Interviewer: Which surface of this bacterial thioesterase does the nanobody cover?

The target sequence: MFWAIQGMAAELATGLPITLEIREAEQPISMLVLNNKANFSKKARGRIHFVCKDRARVKEAVAKTIATNESQTVWLTSVGTDQAGDVVSTFKFEWTLKAK

The starting nanobody: QVQLQESGGGLVQPGGSLRLSCAASGFTFSNNNMYWVRQAPEKGLEWVSTIMAGTGLTYYKDSVKGRFTVSRDNAKNTLYLQMNSLKPEDAAQYYCAKKFVIYDGGGYPIDSPMYRGQGTQVTVSS

Folding the sequences together gives this model.
Amino acid sequence: MFWAIQGMAAELATGLPITLEIREAEQPISMLVLNNKANFSKKARGRIHFVCKDRARVKEAVAKTIATNESQTVWLTSVGTDQAGDVVSTFKFEWTLKAK
Amino acid sequence: QVQLQESGGGLVQPGGSLRLSCAASGFTFSNNNMYWVRQAPEKGLEWVSTIMAGTGLTYYKDSVKGRFTVSRDNAKNTLYLQMNSLKPEDAAQYYCAKKFVIYDGGGYPIDSPMYRGQGTQVTVSS
């Protein structure tokens, strides 16, 4: 599996919690990836599932964006596992949030 | 009709204190995040402090942390800003403000403009 396919799924796993939090807040907030990092620890074979467990960091970043007129940034981690349960990759994305 | 009326500004010496008040009407005060912003002559609006509805959590611009305290009294529909250890750079017209949200036809929020009062002048000089 090409790394770019993993990167797309990994990014989505970090972006979805942000989108949901913004929707629940009912506030117009823009979101954009600034930086990413990736580590590939096992050859990816078959279906790879990406999970981000940083919901608390997302909630804090969205709350600060609402409370201030300043951009907020947050690093979120997405871990990809294969069907055997082994970690194959770890991605980190730095997101920027700004009230529209 | 939404109304915000600031008061409590004045002239103080450096190191002095002032307490600003903002009387609110025309909306459910307790359901709204409330903001303090300020504007010095020939400068843009600058965010100073926020107090959240519900949680009551407070946020401050770094340059005022430890010197300013925002509070609210929901029973009196009043927002406060206690300003201690005032510096010449704090001199400005101070406004209380609230945001409201503009939605598109699908119900999605697309803008969050601020409504602010007429303000109250804070002057810091020796």
């Amino acid at each position: 599996m090409f790394w770019a396919i993993q990167g797309m799924a990994a990014e989505l796993a970090t972006g979805l919690p942000i989108t949901l939090e913004i929707r629940e807040a009912e506030q117009p907030i823009s979101m954009l990836v600034l930086n990413n990092k990736a580590n590939f620890s096992k050859k990816a074979r078959g279906r790879i599932h990406f999970v981000c467990k940083d919901r608390a960091r997302v909630k804090e970043a969205v709350a600060k964006t609402i409370a201030t007129n300043e951009s907020q940034t947050v690093w979120l981690t997405s871990v990809g596992t294969d069907q055997a349960g082994d970690v194959v990759s770890t991605f980190k994305f730095e997101w920027t949030l700004k009230a529209k | 009709q939404v109304q915000l009326q600031e008061s409590g500004g004045g002239l103080v010496q450096p190191g002095g204190s002032l307490r600003l008040s903002c009387a609110a009407s025309g909306f459910t005060f307790s359901n709204n995040n409330m903001y303090w912003v300020r504007q010095a002559p020939e400068k843009g609006l600058e965010w100073v402090s926020t107090i959240m509805a519900g949680t009551g959590l407070t946020y401050y611009k770094d340059s005022v942390k430890g010197r300013f305290t925002v509070s609210r009294d929901n029973a009196k529909n009043t927002l406060y800003l206690q300003m201690n250890s005032l510096k010449p750079e704090d001199a400005a017209q101070y406004y209380c403000a609230k945001k409201f949200v503009i939605y598109d036809g699908g119900g999605y929020p697309i803008d969050s403009p601020m409504y602010r009062g007429q303000g109250t002048q804070v002057t810091v000089s020796s």

Designer: It covers the end of a target helix, around I66, A67 and T68, plus loop residues E26, Q27 and P28 and the terminal K100. Numbering runs sequentially along each chain, without an antibody scheme. All structures and outcomes here are computed, not measured.

Interviewer: In the binder's CDR2, T50 lies against target A67 and hydrogen-bonds to its backbone. Is T50D an improvement or a regression?

Designer: A large predicted regression, with no reliable pose. Aspartate probably puts a poorly compensated charge against the helix end.

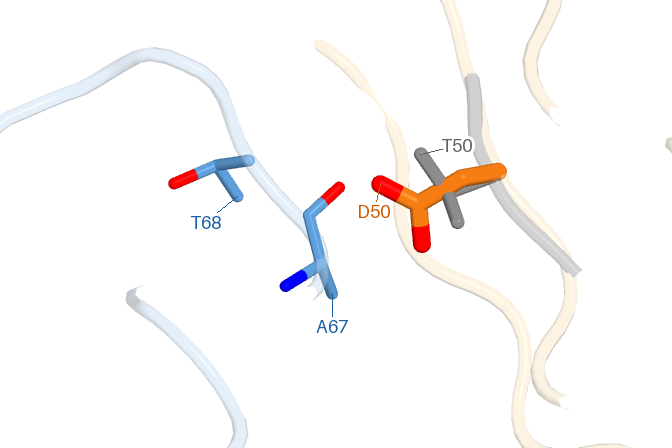
T50D laid onto the earlier pose, with the old side chain gray, the new one orange, and target A67 and T68 blue. Dashes in these pictures mark polar contacts in a single prediction; some don't hold up in repeat predictions, and the text doesn't count them.

Interviewer: In CDR3, S112 touches target P28 and hydrogen-bonds to the backbone of target K100. Should S112G be avoided?

Designer: Yes, predicted binding drops sharply. The placement becomes uncertain, perhaps because glycine removes the hydroxyl and loosens the loop.

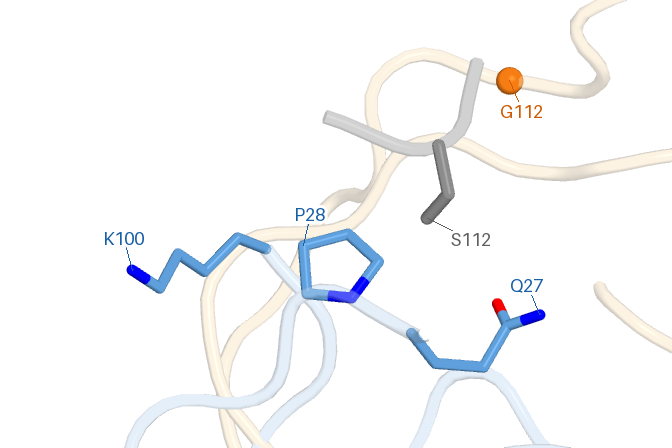
S112G laid onto the earlier pose, beside target Q27, P28 and K100.

Interviewer: CDR3's V101 only grazes target E26, Q27 and P28. Is V101G worse than the running best?

Designer: Yes, far worse in the prediction, and without a dependable pose. Even a lightly touching valine may fill space or steady the loop.

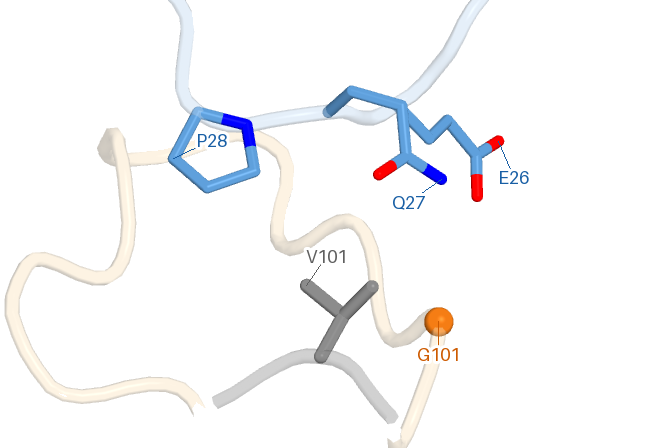
V101G laid onto the earlier pose, beside target E26, Q27 and P28.

Interviewer: CDR2's M52 rests on target A67. Does M52I help or hurt?

Designer: Neither; it is predicted to perform on par. Isoleucine keeps that contact, apparently offering similar nonpolar surface. Methionine stays.

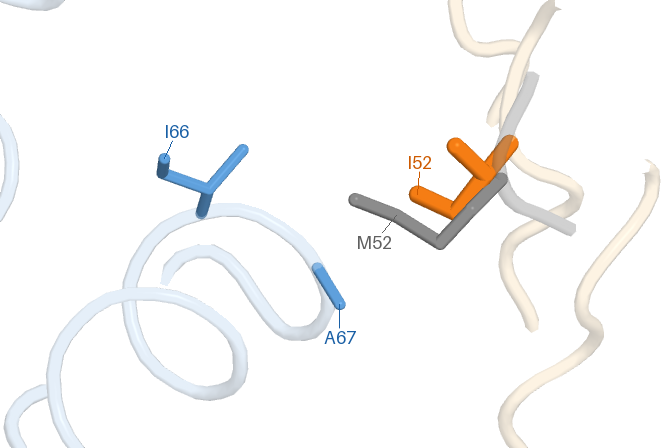
M52I beside target I66 and A67.

Interviewer: CDR3's D111 brushes target P28 and K100. Is D111G one to avoid?

Designer: Not necessarily; it is modelled as neutral. The faint contacts persist and binder K99 gains one with target N69. The aspartate seems to contribute little, but it stays.

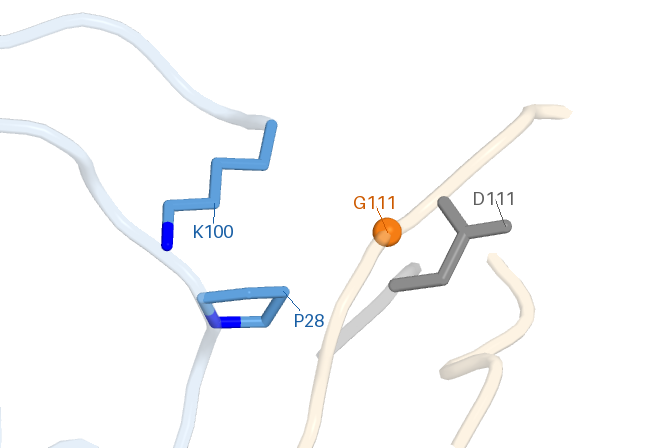
D111G beside target P28 and K100.

Interviewer: CDR3's P109 sits against target E26, Q27 and P28. Does P109D bind less well?

Designer: Yes, it is expected to be much weaker. No trustworthy pose emerges. Aspartate gives up proline's rigid ring and may repel target E26.

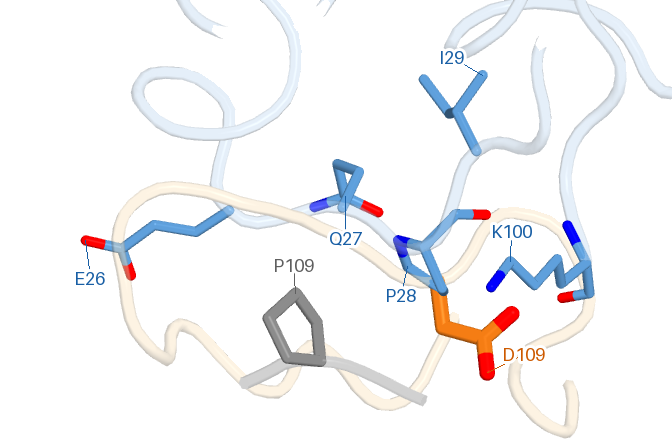
P109D laid onto the earlier pose, near target E26, Q27 and P28.

Interviewer: Back at binder M52, which contacts target A67, is M52F a gain or a loss?

Designer: A predicted gain, and this mutant becomes the running best. F52 touches target I66 as well as A67, so the broad ring probably covers this nonpolar patch more fully.

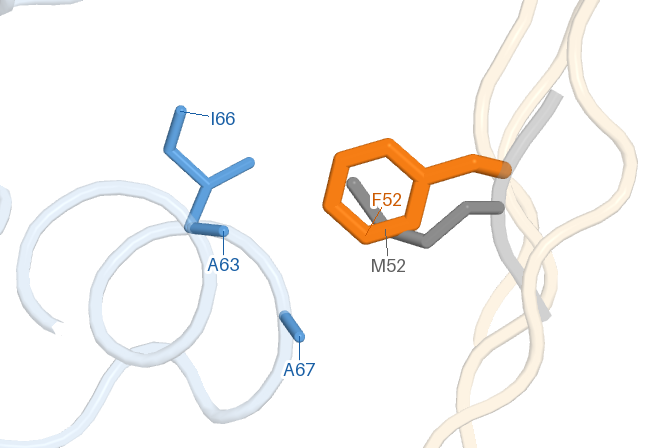
M52F beside target A63, I66 and A67.

Interviewer: CDR3's I110 has only glancing contact with target P28 and K100. Should I110Y be avoided?

Designer: Yes, computed binding falls steeply, and the pose is unreliable. Those slight contacts don't explain it, though tyrosine may be too bulky here.

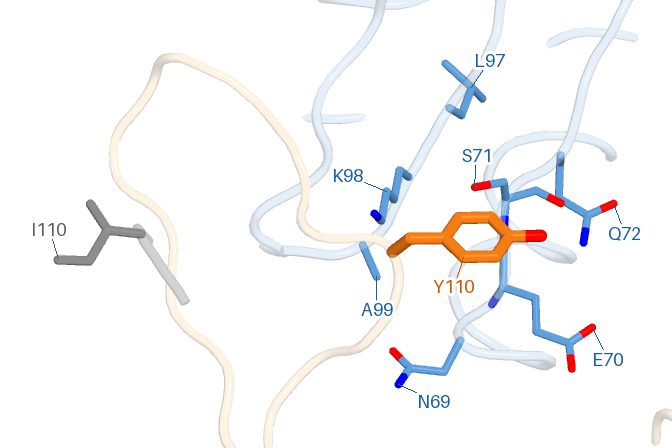
I110Y laid onto the earlier pose, near target N69, E70, K98 and A99.

Interviewer: Binder F52 lies on target I66 and A67. Is F52Y worse than the running best?

Designer: Yes, predicted to be far worse, with no convincing placement. The only addition is a hydroxyl, which may lose its water against the helix without finding a partner.

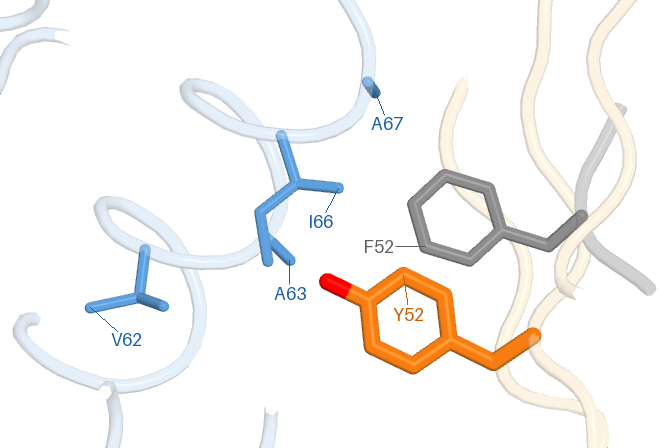
F52Y beside target V62, A63, I66 and A67.

Interviewer: Binder T50 still touches target A67 and bonds to its backbone. Is T50I a step forward or back?

Designer: A long step back in predicted binding, leaving the pose uncertain. Isoleucine is branched like threonine, but larger. Both it and aspartate lack the hydroxyl, suggesting that a small hydrogen-bond donor matters.

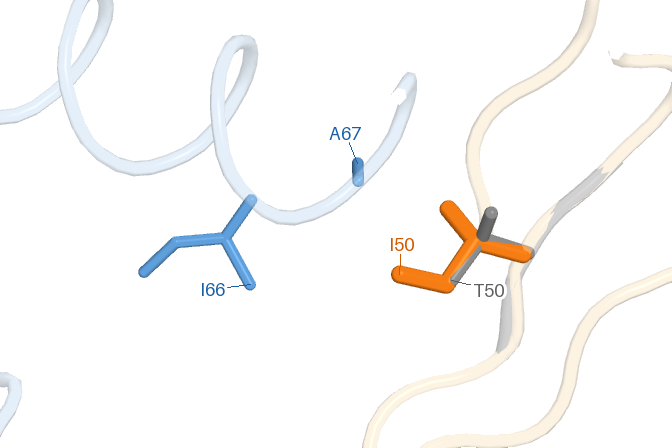
T50I laid onto the earlier pose, beside target I66 and A67.

Interviewer: Binder S112 meets target P28 and now bonds to the target K100 backbone through both side chain and backbone. Should we steer clear of S112D?

Designer: Yes, modelled binding drops heavily. There is no dependable pose. Aspartate cannot donate serine's hydrogen bond, and its charge may sit badly near backbone oxygens.

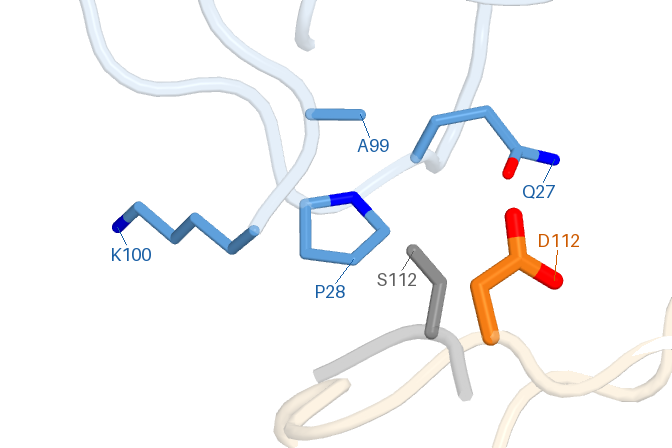
S112D beside target Q27, P28, A99 and K100.

Interviewer: S112M swaps that same serine, against target P28 and K100, for an uncharged side chain. Does it fare worse than the running best?

Designer: Yes, far worse by prediction, again without a settled placement. Methionine may crowd the site, but the feature missing from all three replacements is serine's hydroxyl.

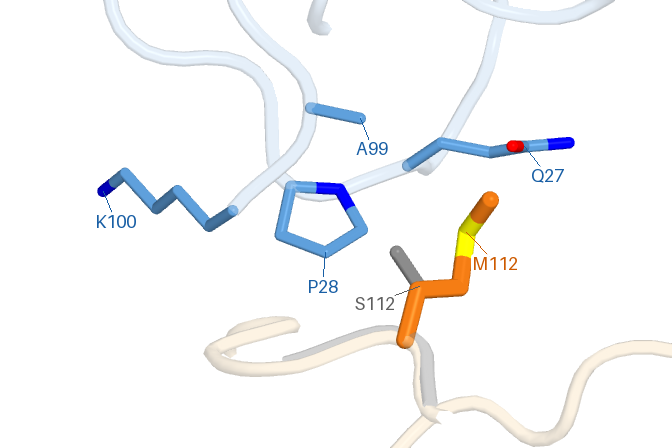
S112M beside target Q27, P28, A99 and K100.

Interviewer: Binder V101 skims target E26, Q27 and P28. Is V101F an improvement or a regression?

Designer: A predicted improvement, carried forward alongside M52F. F101 presses against target Q27 and P28. Binder Y108 also gains contacts with target R23 and E26, and a hydrogen bond to the target I22 backbone. The ring plausibly fills space that valine partly occupies and glycine leaves empty.

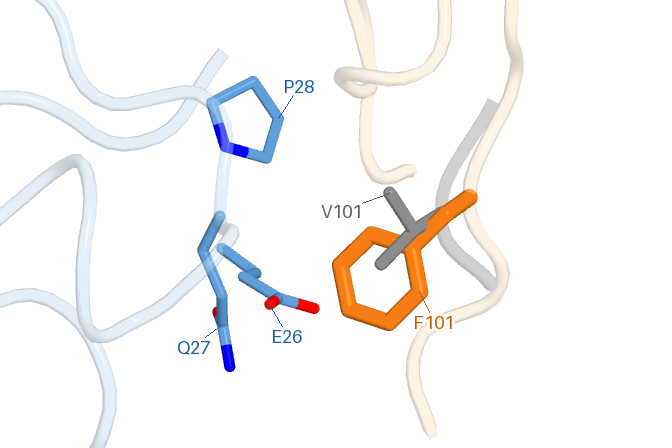
V101F beside target E26, Q27 and P28.

Interviewer: CDR2's Y59 leans on target A67. Should Y59L be avoided?

Designer: Yes, expected binding is much poorer, and the pose is doubtful. Leucine probably cannot reproduce the reach and flat face of tyrosine.

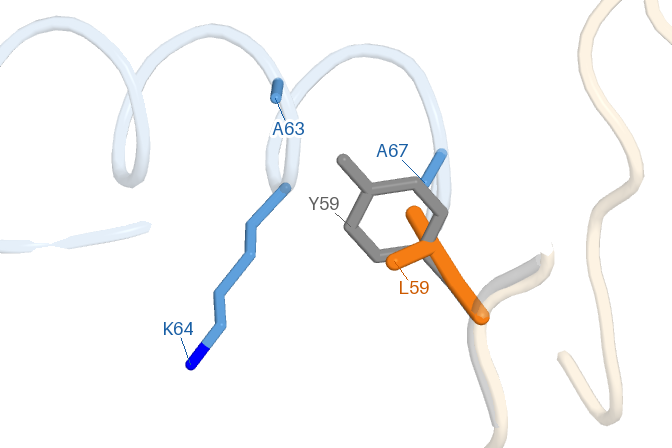
Y59L laid onto the earlier pose, beside target A63, K64 and A67.

Interviewer: The binder's F100, in CDR3, makes no consistent target contact. Is F100I worse than the running best?

Designer: No, it is predicted to be better, and it is kept. I100 has no consistent target contact either, so direct contacts don't explain the gain. An effect on loop shape is possible.

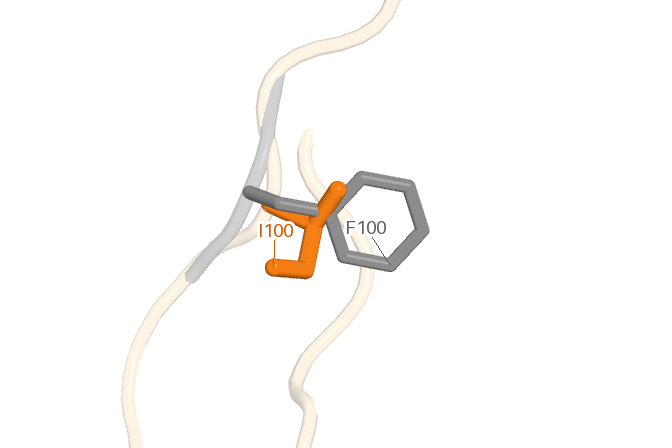
F100I, with no target residue close enough to be drawn.

Interviewer: In this background, binder D111 still brushes target P28 and K100. Does D111G help or hurt here?

Designer: Neither; computed binding is comparable, so aspartate stays. Glycine keeps the faint contacts, while binder K99 loses a hydrogen bond to target Q27, apparently at little net cost.

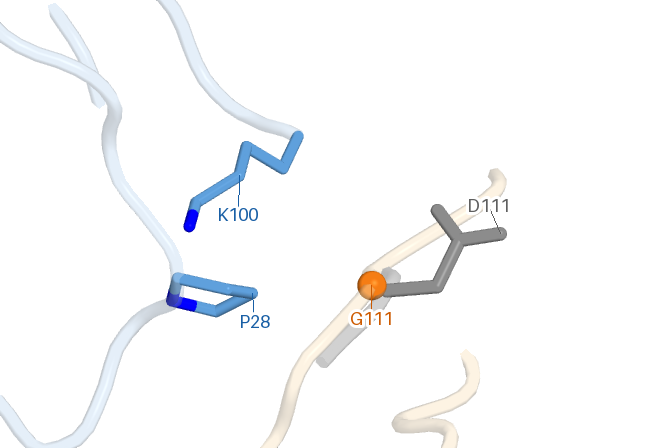
D111G beside target P28 and K100.

Interviewer: Binder Y59 remains against target A67. Is Y59I a replacement to avoid?

Designer: Yes, predicted binding drops a long way. I59 still touches target A67, but binder W47 loses its packing there and gains contact and a backbone hydrogen bond with target E70. Binder F52 loses target I66, and binder P109 loses target Q27. Together with leucine's result, this suggests tyrosine helps seat the whole interface.

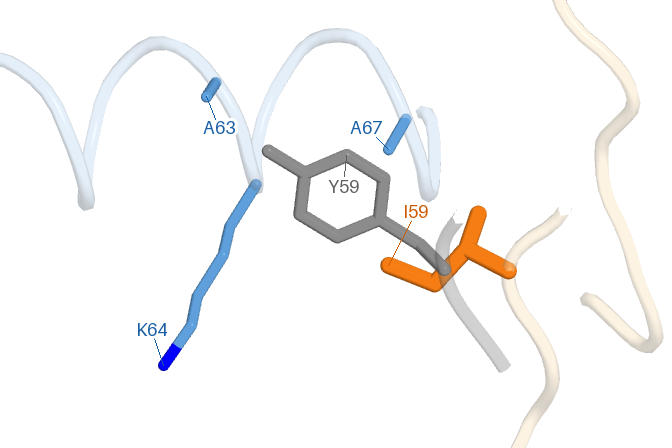
Y59I beside target A63, K64 and A67.

Interviewer: Which design comes out best overall?

Designer: M52F+F100I+V101F. It is predicted to bind far better than the start, with moderate confidence in the modelled interface.

Its sequence: QVQLQESGGGLVQPGGSLRLSCAASGFTFSNNNMYWVRQAPEKGLEWVSTIFAGTGLTYYKDSVKGRFTVSRDNAKNTLYLQMNSLKPEDAAQYYCAKKIFIYDGGGYPIDSPMYRGQGTQVTVSS

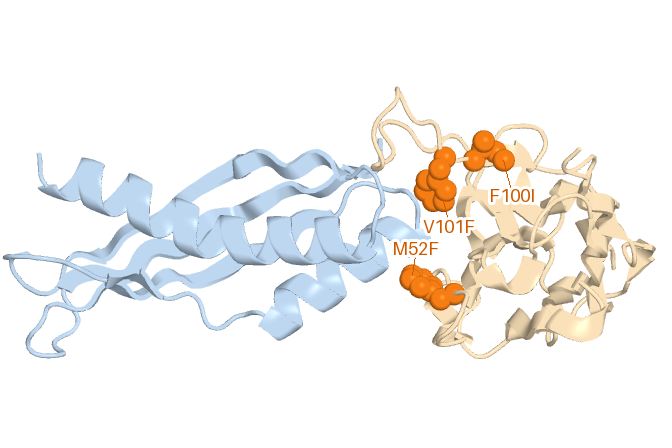
The whole final complex, target pale blue and binder pale orange, with the side chains of M52F+F100I+V101F as orange spheres.

Interviewer: What does this target want from a binder?

Designer: At the helix end, the predictions favor backbone hydrogen bonds surrounded by nonpolar packing. Binder Y35 bonds to the backbone of target I66, and binder W47 and T50 to that of target A67. Carbonyls in a helix's last turn lack their usual partners, which probably makes donors useful here. Binder position 52 does best with phenylalanine, covering target A63, I66 and A67, and position 59 with tyrosine.

Along the target's E26 to P28 loop, they favor rings at binder F101, Y108 and P109, with the small S112 bonding to the target K100 backbone. Binder K99 bonds to target Q27 and N69, and binder M114 rests on that same N69. Binder position 100 prefers isoleucine to phenylalanine, and 111 tolerates glycine. The roles of binder Y35, W47, K99, Y108 and M114 rest on modelled contacts alone, since no mutant replaces them.

In the binder, the predictions argue against aspartate at 50, 109 or 112, losing the hydroxyl at 50 or 112, glycine at 101, tyrosine at 52 or 110, and leucine or isoleucine in place of the ring at 59.